Researcher: This site offers exposed strand backbone that needs hydrogen-bond partners, with greasy and charged side chains close together. How does a binder satisfy them all?

The target is a family 16 glycosyl hydrolase from Micrococcaceae: MRTSDRDPKYHPVLILWPNNNTSPNCAEIDYAEGTSDTSKIKFFLHYACSGSNFQTQRAQTIDTTQWHNYAVQWTPSGITGYIDGVPWFTDTDPAHQPTAGMHQTIQLDWFPDGTATKPSQMQVDWVRVYA

The starting minibinder has 94 residues: QNIRVRLSIEQDSDGNPVVKVVIEVDGVVVIDRTYIFLKNNIRPQVVEKVIRIIVGEDGGLYLLELIVRVRIRVKKNGLFRVRVRVDIFIYRLN

A model of the two together, with the target as the first chain:
């Protein structure tokens, strides 16, 4: 994935999302998410809909205008996130693991706030799924 | 199989949200859409679905399902939130 030189109000996301849109604990694996800090990429693992312990996250400084390989491995033993083959996120807590089948989702959000906006783009040049 | 996706969100000269979606499968364009949402007549969601049969690198047959959703929400301050979502499902057929 790469982005244009994005406006902070645009959030590109690579996701494993529940197959039936059923999320009894709001399960979601955002294995690459651009936020308002355009110098970073984040990993969000969501496992509860509310409360003080509903997600785990990591951030890494990266230039998202360059092509990078973002990957996630989800197995019975846990979740591991990768950038260019290098692990940077892991969660093995059984209470955090999704309980339903998941699929690839590619998302771009725009959150205008009334200030000047630079139109932004995300690009994915290939997707590979392994069972 | 090579799935390429380009998503962009911009505005026209009148400030209307313009969403562009281009999806290619093995070098063939299967979706090339521009969605324009008029500020005075906002549709909350547009959905497009594409189904293809593809051959994987293992020689197996797969069903590829692509679902494009573009959703616009009007915030209480009059600003728009725009979301473009592509769901990718791959099923083995044999």
């Amino acid at each position: 994935m790469r982005t244009s030189d994005r406006d902070p109000k645009y959030h590109p996301v690579l996701i494993l999302w529940p197959n039936n849109n059923t999320s009894p604990n709001c399960a979601e694996i955002d294995y690459a998410e651009g936020t308002s800090d355009t110098s970073k990429i984040k990993f969000f693992l969501h496992y509860a809909c509310s409360g003080s312990n509903f997600q785990t996250q990591r951030a890494q400084t990266i230039d998202t205008t360059q092509w990078h390989n973002y990957a996630v491995q989800w197995t019975p033993s846990g979740i591991t996130g990768y950038i260019d083959g290098v692990p940077w996120f892991t969660d093995t807590d059984p209470a955090h693991q999704p309980t339903a089948g998941m699929h690839q989702t590619i998302q771009l959000d725009w959150f205008p706030d009334g200030t000047a906006t630079k139109p932004s783009q995300m690009q994915v040049d290939w997707v590979r799924v392994y069972a | 199989q090579n799935i390429r996706v380009r998503l962009s969100i911009e505005q026209d000269s009148d400030g209307n949200p313009v969403v562009k979606v281009v999806i290619e499968v093995d070098g063939v364009v299967v979706i090339d859409r521009t969605y324009i949402f008029l500020k005075n007549n906002i549709r909350p969601q547009v959905v497009e679905k594409v189904i293809r049969i593809i051959v994987g690198e293992d020689g197996g047959l797969y069903l590829l399902e692509l679902i494009v959703r573009v959703r616009i929400r009007v915030k209480k301050n009059g600003l728009f939130r725009v979301r473009v979502r592509v769901d990718i499902f791959i099923y083995r057929l044999n």

Modeller: It pairs its strands 1 and 6 with target strands. Every structure and shift in binding here is predicted, not measured. Tyr10, Trp17, Asn19 and residues numbered above 100 are the target's; the others we discuss are the binder's.

Researcher: Ile9, on strand 1, rests against target Tyr10, Leu108 and Trp110. Any predicted binding penalty from Ile9 to Thr?

Modeller: Yes, a penalty, so Ile stays. Thr hydrogen-bonds to Tyr10 but loses Leu108 and Trp110, probably being too small and polar to cover that patch.

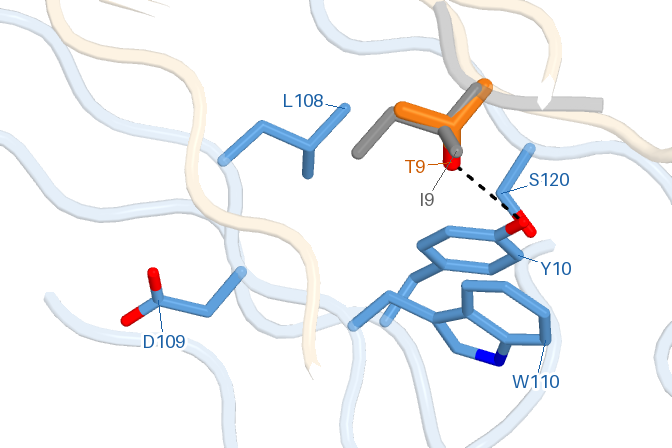
Ile9 to Thr near Tyr10, Leu108 and Trp110, with the old side chain gray, the new orange and target residues blue. Here and below, any dashes link polar atoms that lie close in one sampled model; a bond that most other predictions lack is treated as absent in the text.

Researcher: Val46, on strand 4, has no lasting target contact. Is the Val46 to Thr variant expected to bind worse?

Modeller: No, better, and it becomes the baseline. Thr makes no steady contact either, so any effect is presumably indirect. Elsewhere, Pro17 gains Trp110 and Phe80 gains Pro112, while Leu79 loses Gly114.

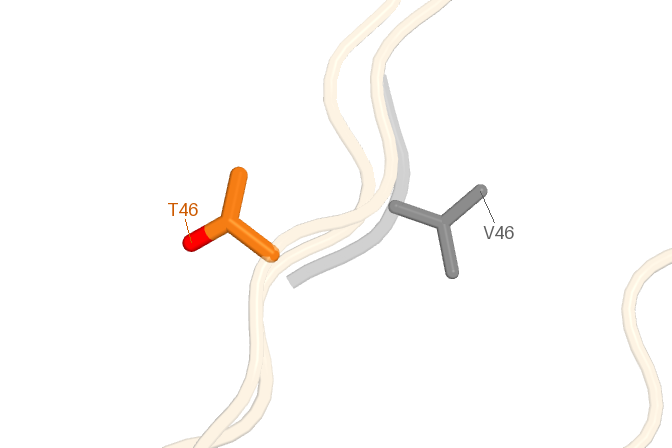
Val46 to Thr, with the old binder overlaid on the new pose.

Researcher: Binder Gln11 and Pro17 touch Trp110, and Leu79 touches Asp113. Is combining Gln11 to Glu, Pro17 to Val and Leu79 to Arg neutral?

Modeller: No, it's predicted to be beneficial, and all three carry forward. Each keeps its partner. Arg may suit the acidic Asp113, but no change can be credited alone.

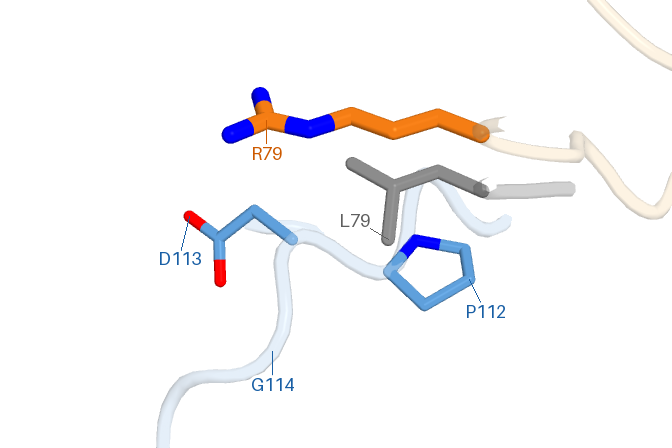
Leu79 to Arg beside target Pro112, Asp113 and Gly114.

Researcher: Arg4 forms a salt bridge with Asp125, and Ile9 spans Leu108 and Trp110. Do Arg4 to Leu and Ile9 to Leu reduce the modelled hold?

Modeller: Yes, the modelled hold is reduced, so neither stays. Leu4 touches Asp125 without pairing charges, and Leu9 leans on Tyr10 and Leu108 but misses Trp110. Either loss could matter.

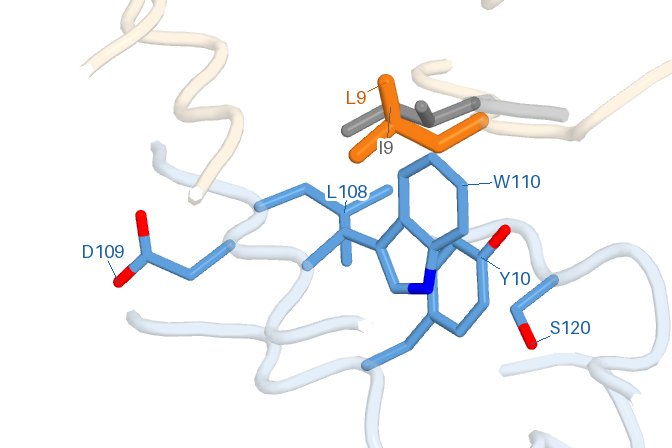
Ile9 to Leu near target Tyr10, Leu108 and Trp110.

Researcher: In the loops, Gln1 grazes Val127 and Arg128, while Asn40 has no regular partner. Is Gln1 to Gly with Asn40 to Ser an upgrade?

Modeller: Yes, a predicted upgrade, and the new baseline. Gly1 only brushes Val127 and Ser40 remains unengaged, so the contacts don't explain it.

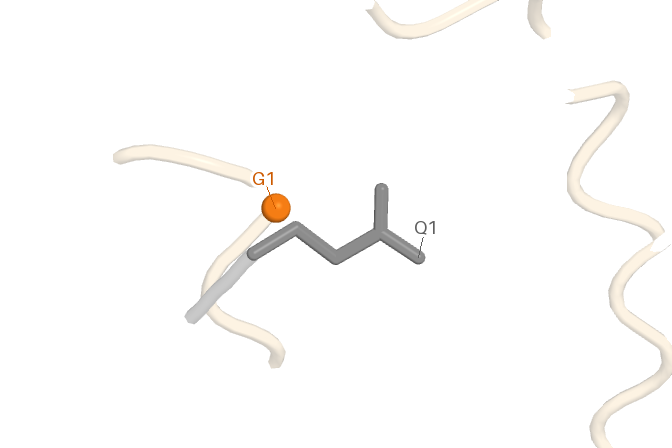
Gln1 to Gly, with no target residue near enough to show.

Researcher: Binder Asn2, Arg4 and Glu10 meet Trp126, Asp125 and Pro119, respectively. State how Asn2 to Val, Arg4 to Lys and Glu10 to Asp alter the interaction.

Modeller: They leave the computed interaction about the same, and the baseline stands. All three partners remain, and preserving both charges probably limits disruption.

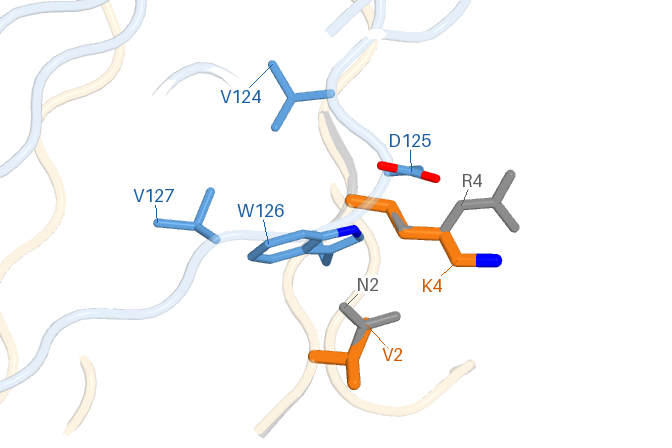
Arg4 to Lys and Asn2 to Val near target Asp125 and Trp126.

Researcher: Leu7 nestles among Ile106, Leu108 and Met122. Arg83, on strand 6, touches Gln107 and salt-bridges Asp109. Any penalty from Leu7 to Phe with Arg83 to Phe?

Modeller: None predicted, and no bonus either, so neither is kept. Phe7 adds Gln107. Phe83 keeps its neighbours without the salt bridge, but Arg81 now pairs with Asp109, perhaps compensating.

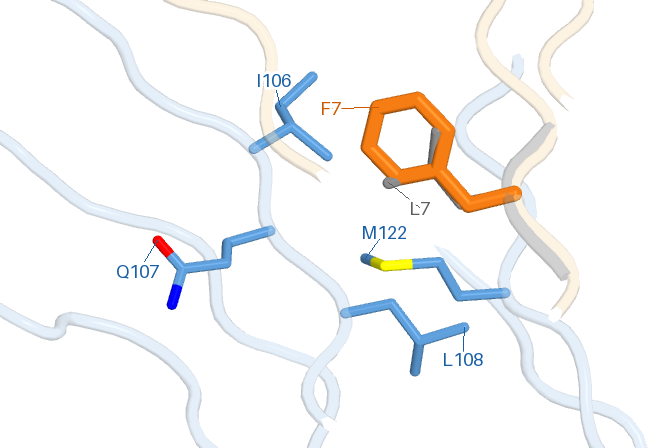
Leu7 to Phe among target Ile106, Gln107, Leu108 and Met122.

Researcher: Ile90, on strand 6, lies against Val129. Is the Ile90 to Leu variant expected to bind worse?

Modeller: No, about equally, and Ile stays. Leu loses that steady contact, suggesting it contributes little.

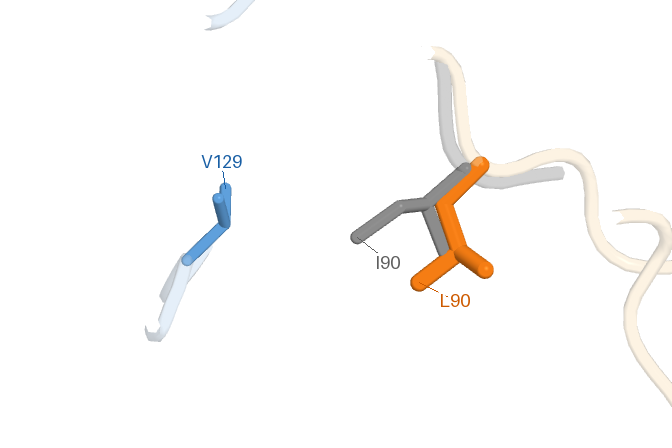
Ile90 to Leu near target Val129.

Researcher: Ile3 skims Val124 through Val127, Ile9 covers Leu108 and Trp110, and Lys75 grazes Phe111. Are Ile3 to Arg, Ile9 to Thr and Lys75 to Gln neutral together?

Modeller: No, they're predicted to be detrimental and are dropped. Arg3 gains a backbone bond with Val127, and Gln75 has no steady partner. Thr9 touches Tyr10 and Trp110 but again loses Leu108, a plausible cause given its result alone.

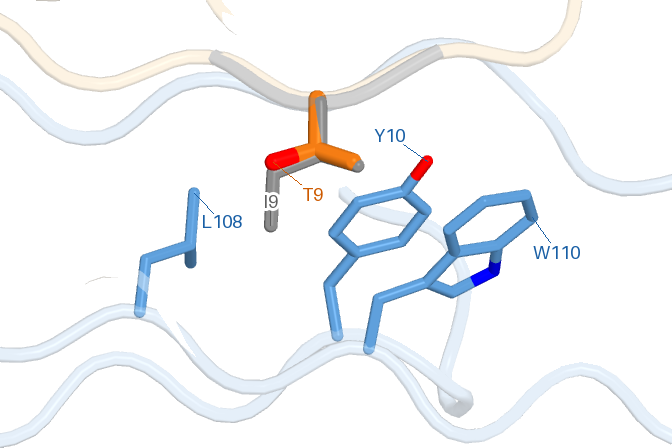
Ile9 to Thr near target Tyr10, Leu108 and Trp110.

Researcher: Val5 and Leu7 share Ile106, while Arg85 lies on target Trp17 and Thr105 and hydrogen-bonds to Gln107. Do Val5 to Tyr, Leu7 to Met and Arg85 to Trp loosen the predicted hold?

Modeller: Yes, it loosens, so the baseline stands. Tyr5 and Met7 add contacts, but Trp85 loses Trp17 and the Gln107 hydrogen bond. The extra bulk may not repay those losses.

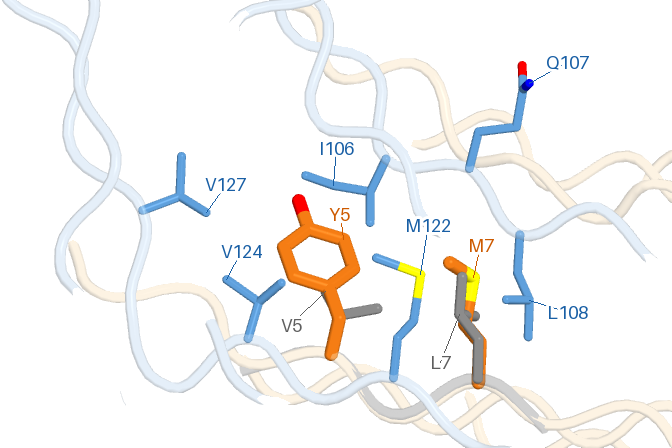
Leu7 to Met and Val5 to Tyr near target Ile106, Met122 and Val124.

Researcher: Arg81 rests on Phe111, and Arg83 meets Gln107 and Asp109. Is Arg81 to Trp with Arg83 to Tyr an upgrade?

Modeller: No, more of a predicted sidegrade, and it isn't kept. Trp81 retains Phe111, while Tyr83 touches only Asp109, without a salt bridge. Aromatic packing may offset the lost attraction.

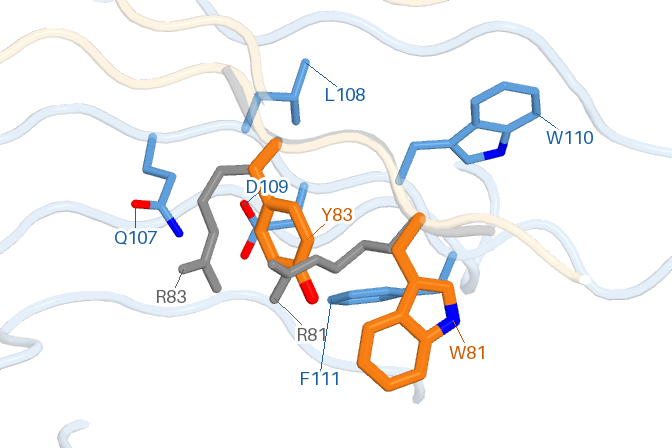
Arg83 to Tyr and Arg81 to Trp near target Asp109 and Phe111.

Researcher: Glu11 touches Trp110, and Val86 pairs backbones with Ile106. How do Glu11 to Arg and Val86 to Asn alter the interaction?

Modeller: The computed interaction is essentially unaltered, so the baseline stays. Arg11 keeps Trp110, suggesting charge matters little there. Asn86 adds a hydrogen bond to Ile106's backbone, while Leu7 loses contact with that residue.

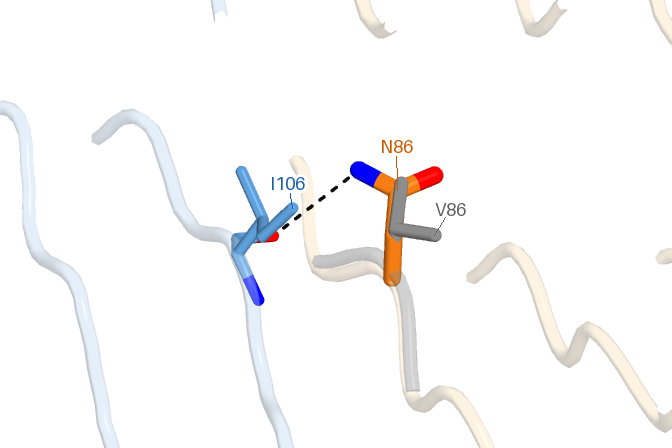
Val86 to Asn beside target Ile106.

Researcher: Binder Glu10 and Glu11 sit against Pro119 and Trp110. Any penalty from Glu10 to Asp with Glu11 to Asp?

Modeller: Neither penalty nor bonus is predicted, and both glutamates stay. The shorter acids reach the same partners, so the extra length seems dispensable.

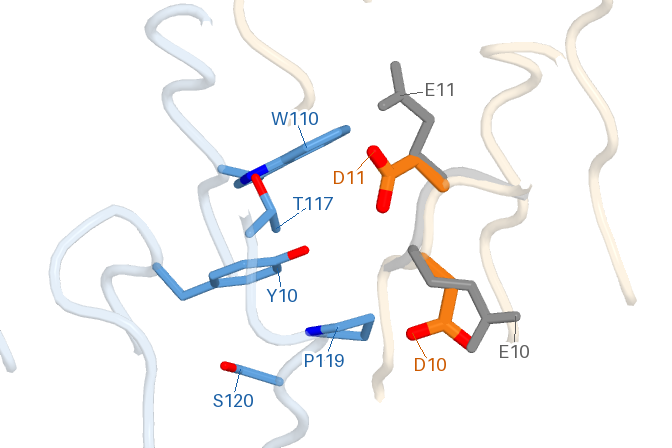
Glu10 to Asp and Glu11 to Asp near target Trp110 and Pro119.

Researcher: Ile9 contacts Leu108 and Trp110, while Val84 and Ile88 pair backbones with Leu108 and Gln104. Is a variant with Ile9 to Met, Val84 to Asn and Ile88 to Thr expected to bind worse?

Modeller: Yes, far worse, and it is discarded. No reliable bound arrangement emerges, so contacts can't explain it. The polar replacements might unsettle strand 6, though Met9 could also contribute.

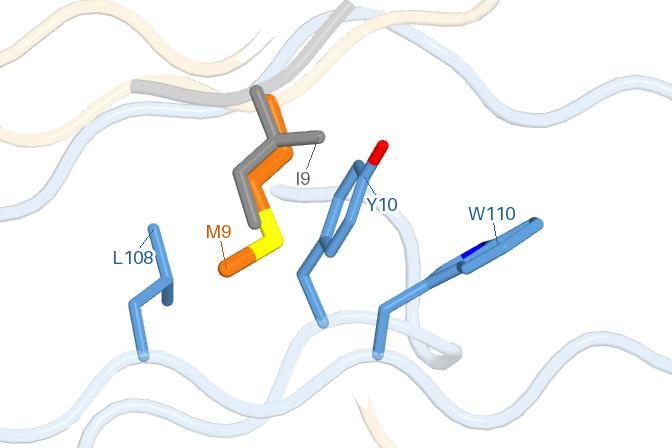
Ile9 to Met with target Tyr10, Leu108 and Trp110.

Researcher: Gly1 brushes Val127, Leu7 meets Ile106, Leu108 and Met122, and Arg85 engages Trp17, Thr105 and Gln107. Are Gly1 to Lys, Leu7 to Gln and Arg85 to Ala neutral?

Modeller: No, they're predicted to be severely detrimental, and none stays. Lys1 makes only glancing contact. Gln7 bonds to Ile106's backbone but puts an amide among greasy residues, and Ala85 merely touches Gln107. Either could be costly.

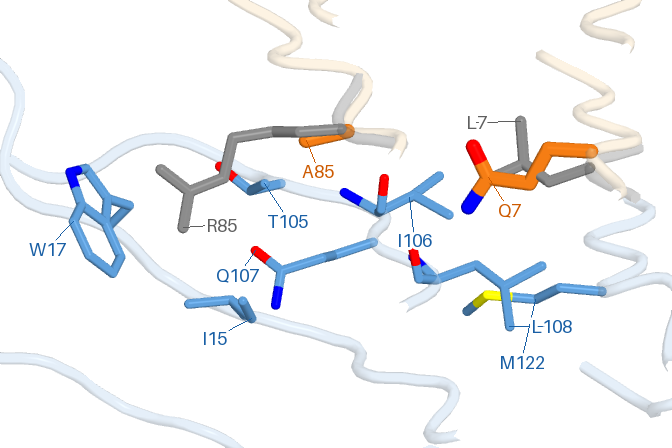
Leu7 to Gln and Arg85 to Ala near target Trp17, Ile106, Gln107 and Met122.

Researcher: With Leu7 in that same hydrophobic cluster, does Leu7 to Val alone reduce the modelled hold?

Modeller: No, the modelled hold is about the same, and Leu stays. Val loses packing against Ile106 and Met122 but keeps Leu108 and the backbone bond to Met122, which apparently suffices.

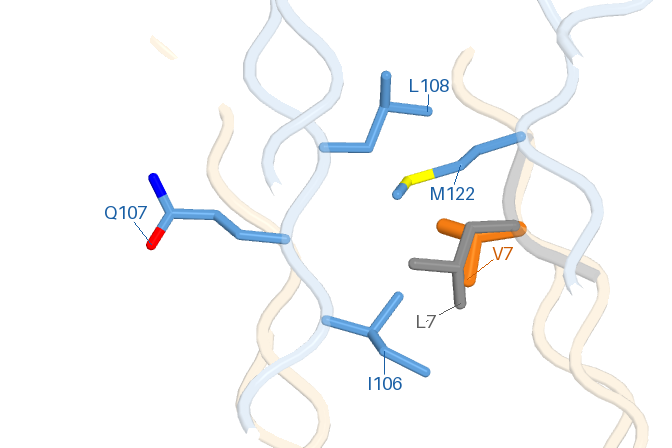
Leu7 to Val near target Ile106, Leu108 and Met122.

Researcher: Arg4 touches Asp125, Arg6 meets Gln121 and Gln123, and Arg83 salt-bridges Asp109. Are Arg4 to Lys, Arg6 to Gln and Arg83 to Lys an upgrade?

Modeller: No, a predicted downgrade, so they're dropped. Their neighbours remain, Gln6 hydrogen-bonds to Gln123, Arg81 takes over the salt bridge, and Phe89 loses target Asn19. Similar losses are tolerated in other variants, so the cause is unclear.

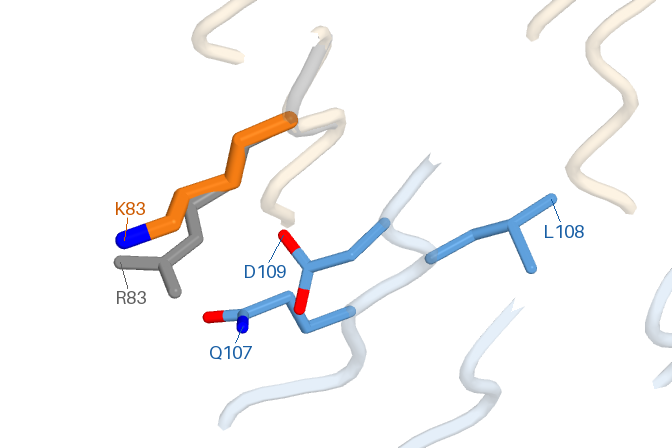
Arg83 to Lys near target Gln107, Leu108 and Asp109.

Researcher: Which design comes out best?

Modeller: The one carrying Gln1 to Gly, Gln11 to Glu, Pro17 to Val, Asn40 to Ser, Val46 to Thr and Leu79 to Arg. Its predicted binding is far better than the start's, with a confidently modelled interface.

Its sequence is: GNIRVRLSIEEDSDGNVVVKVVIEVDGVVVIDRTYIFLKSNIRPQTVEKVIRIIVGEDGGLYLLELIVRVRIRVKKNGRFRVRVRVDIFIYRLN

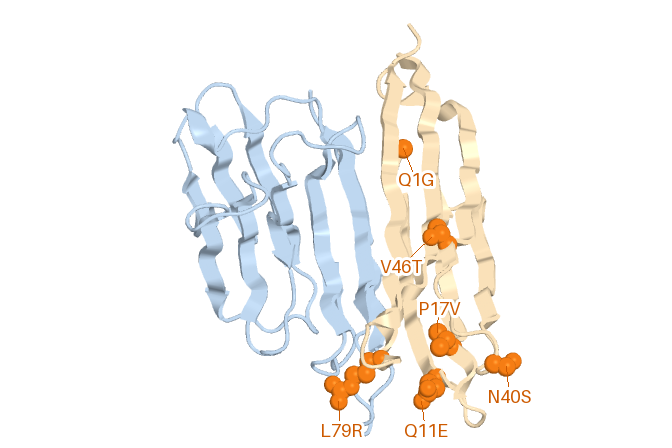
The final complex, with the target pale blue, the binder pale orange and changed side chains as orange spheres.

Researcher: What does this target want from a binder?

Modeller: The predictions favor backbone pairing through binder positions 5 and 7 on strand 1, and 82, 84, 86 and 88 on strand 6. They favor Ile9 spanning Leu108 and Trp110, and a nonpolar residue at 7, where size is flexible. Arg85 against target Trp17 and Gln107, and Arg79 beside Asp113, look useful, though neither is changed in isolation. Thr46 helps without a steady contact.

Positions 10, 11, 81, 83 and 90 tolerate some variation. The predictions argue against Thr at 9 and, less certainly because the changes come grouped, against other replacements of Ile9, losing Arg85, or polar residues at 7, 84 and 88.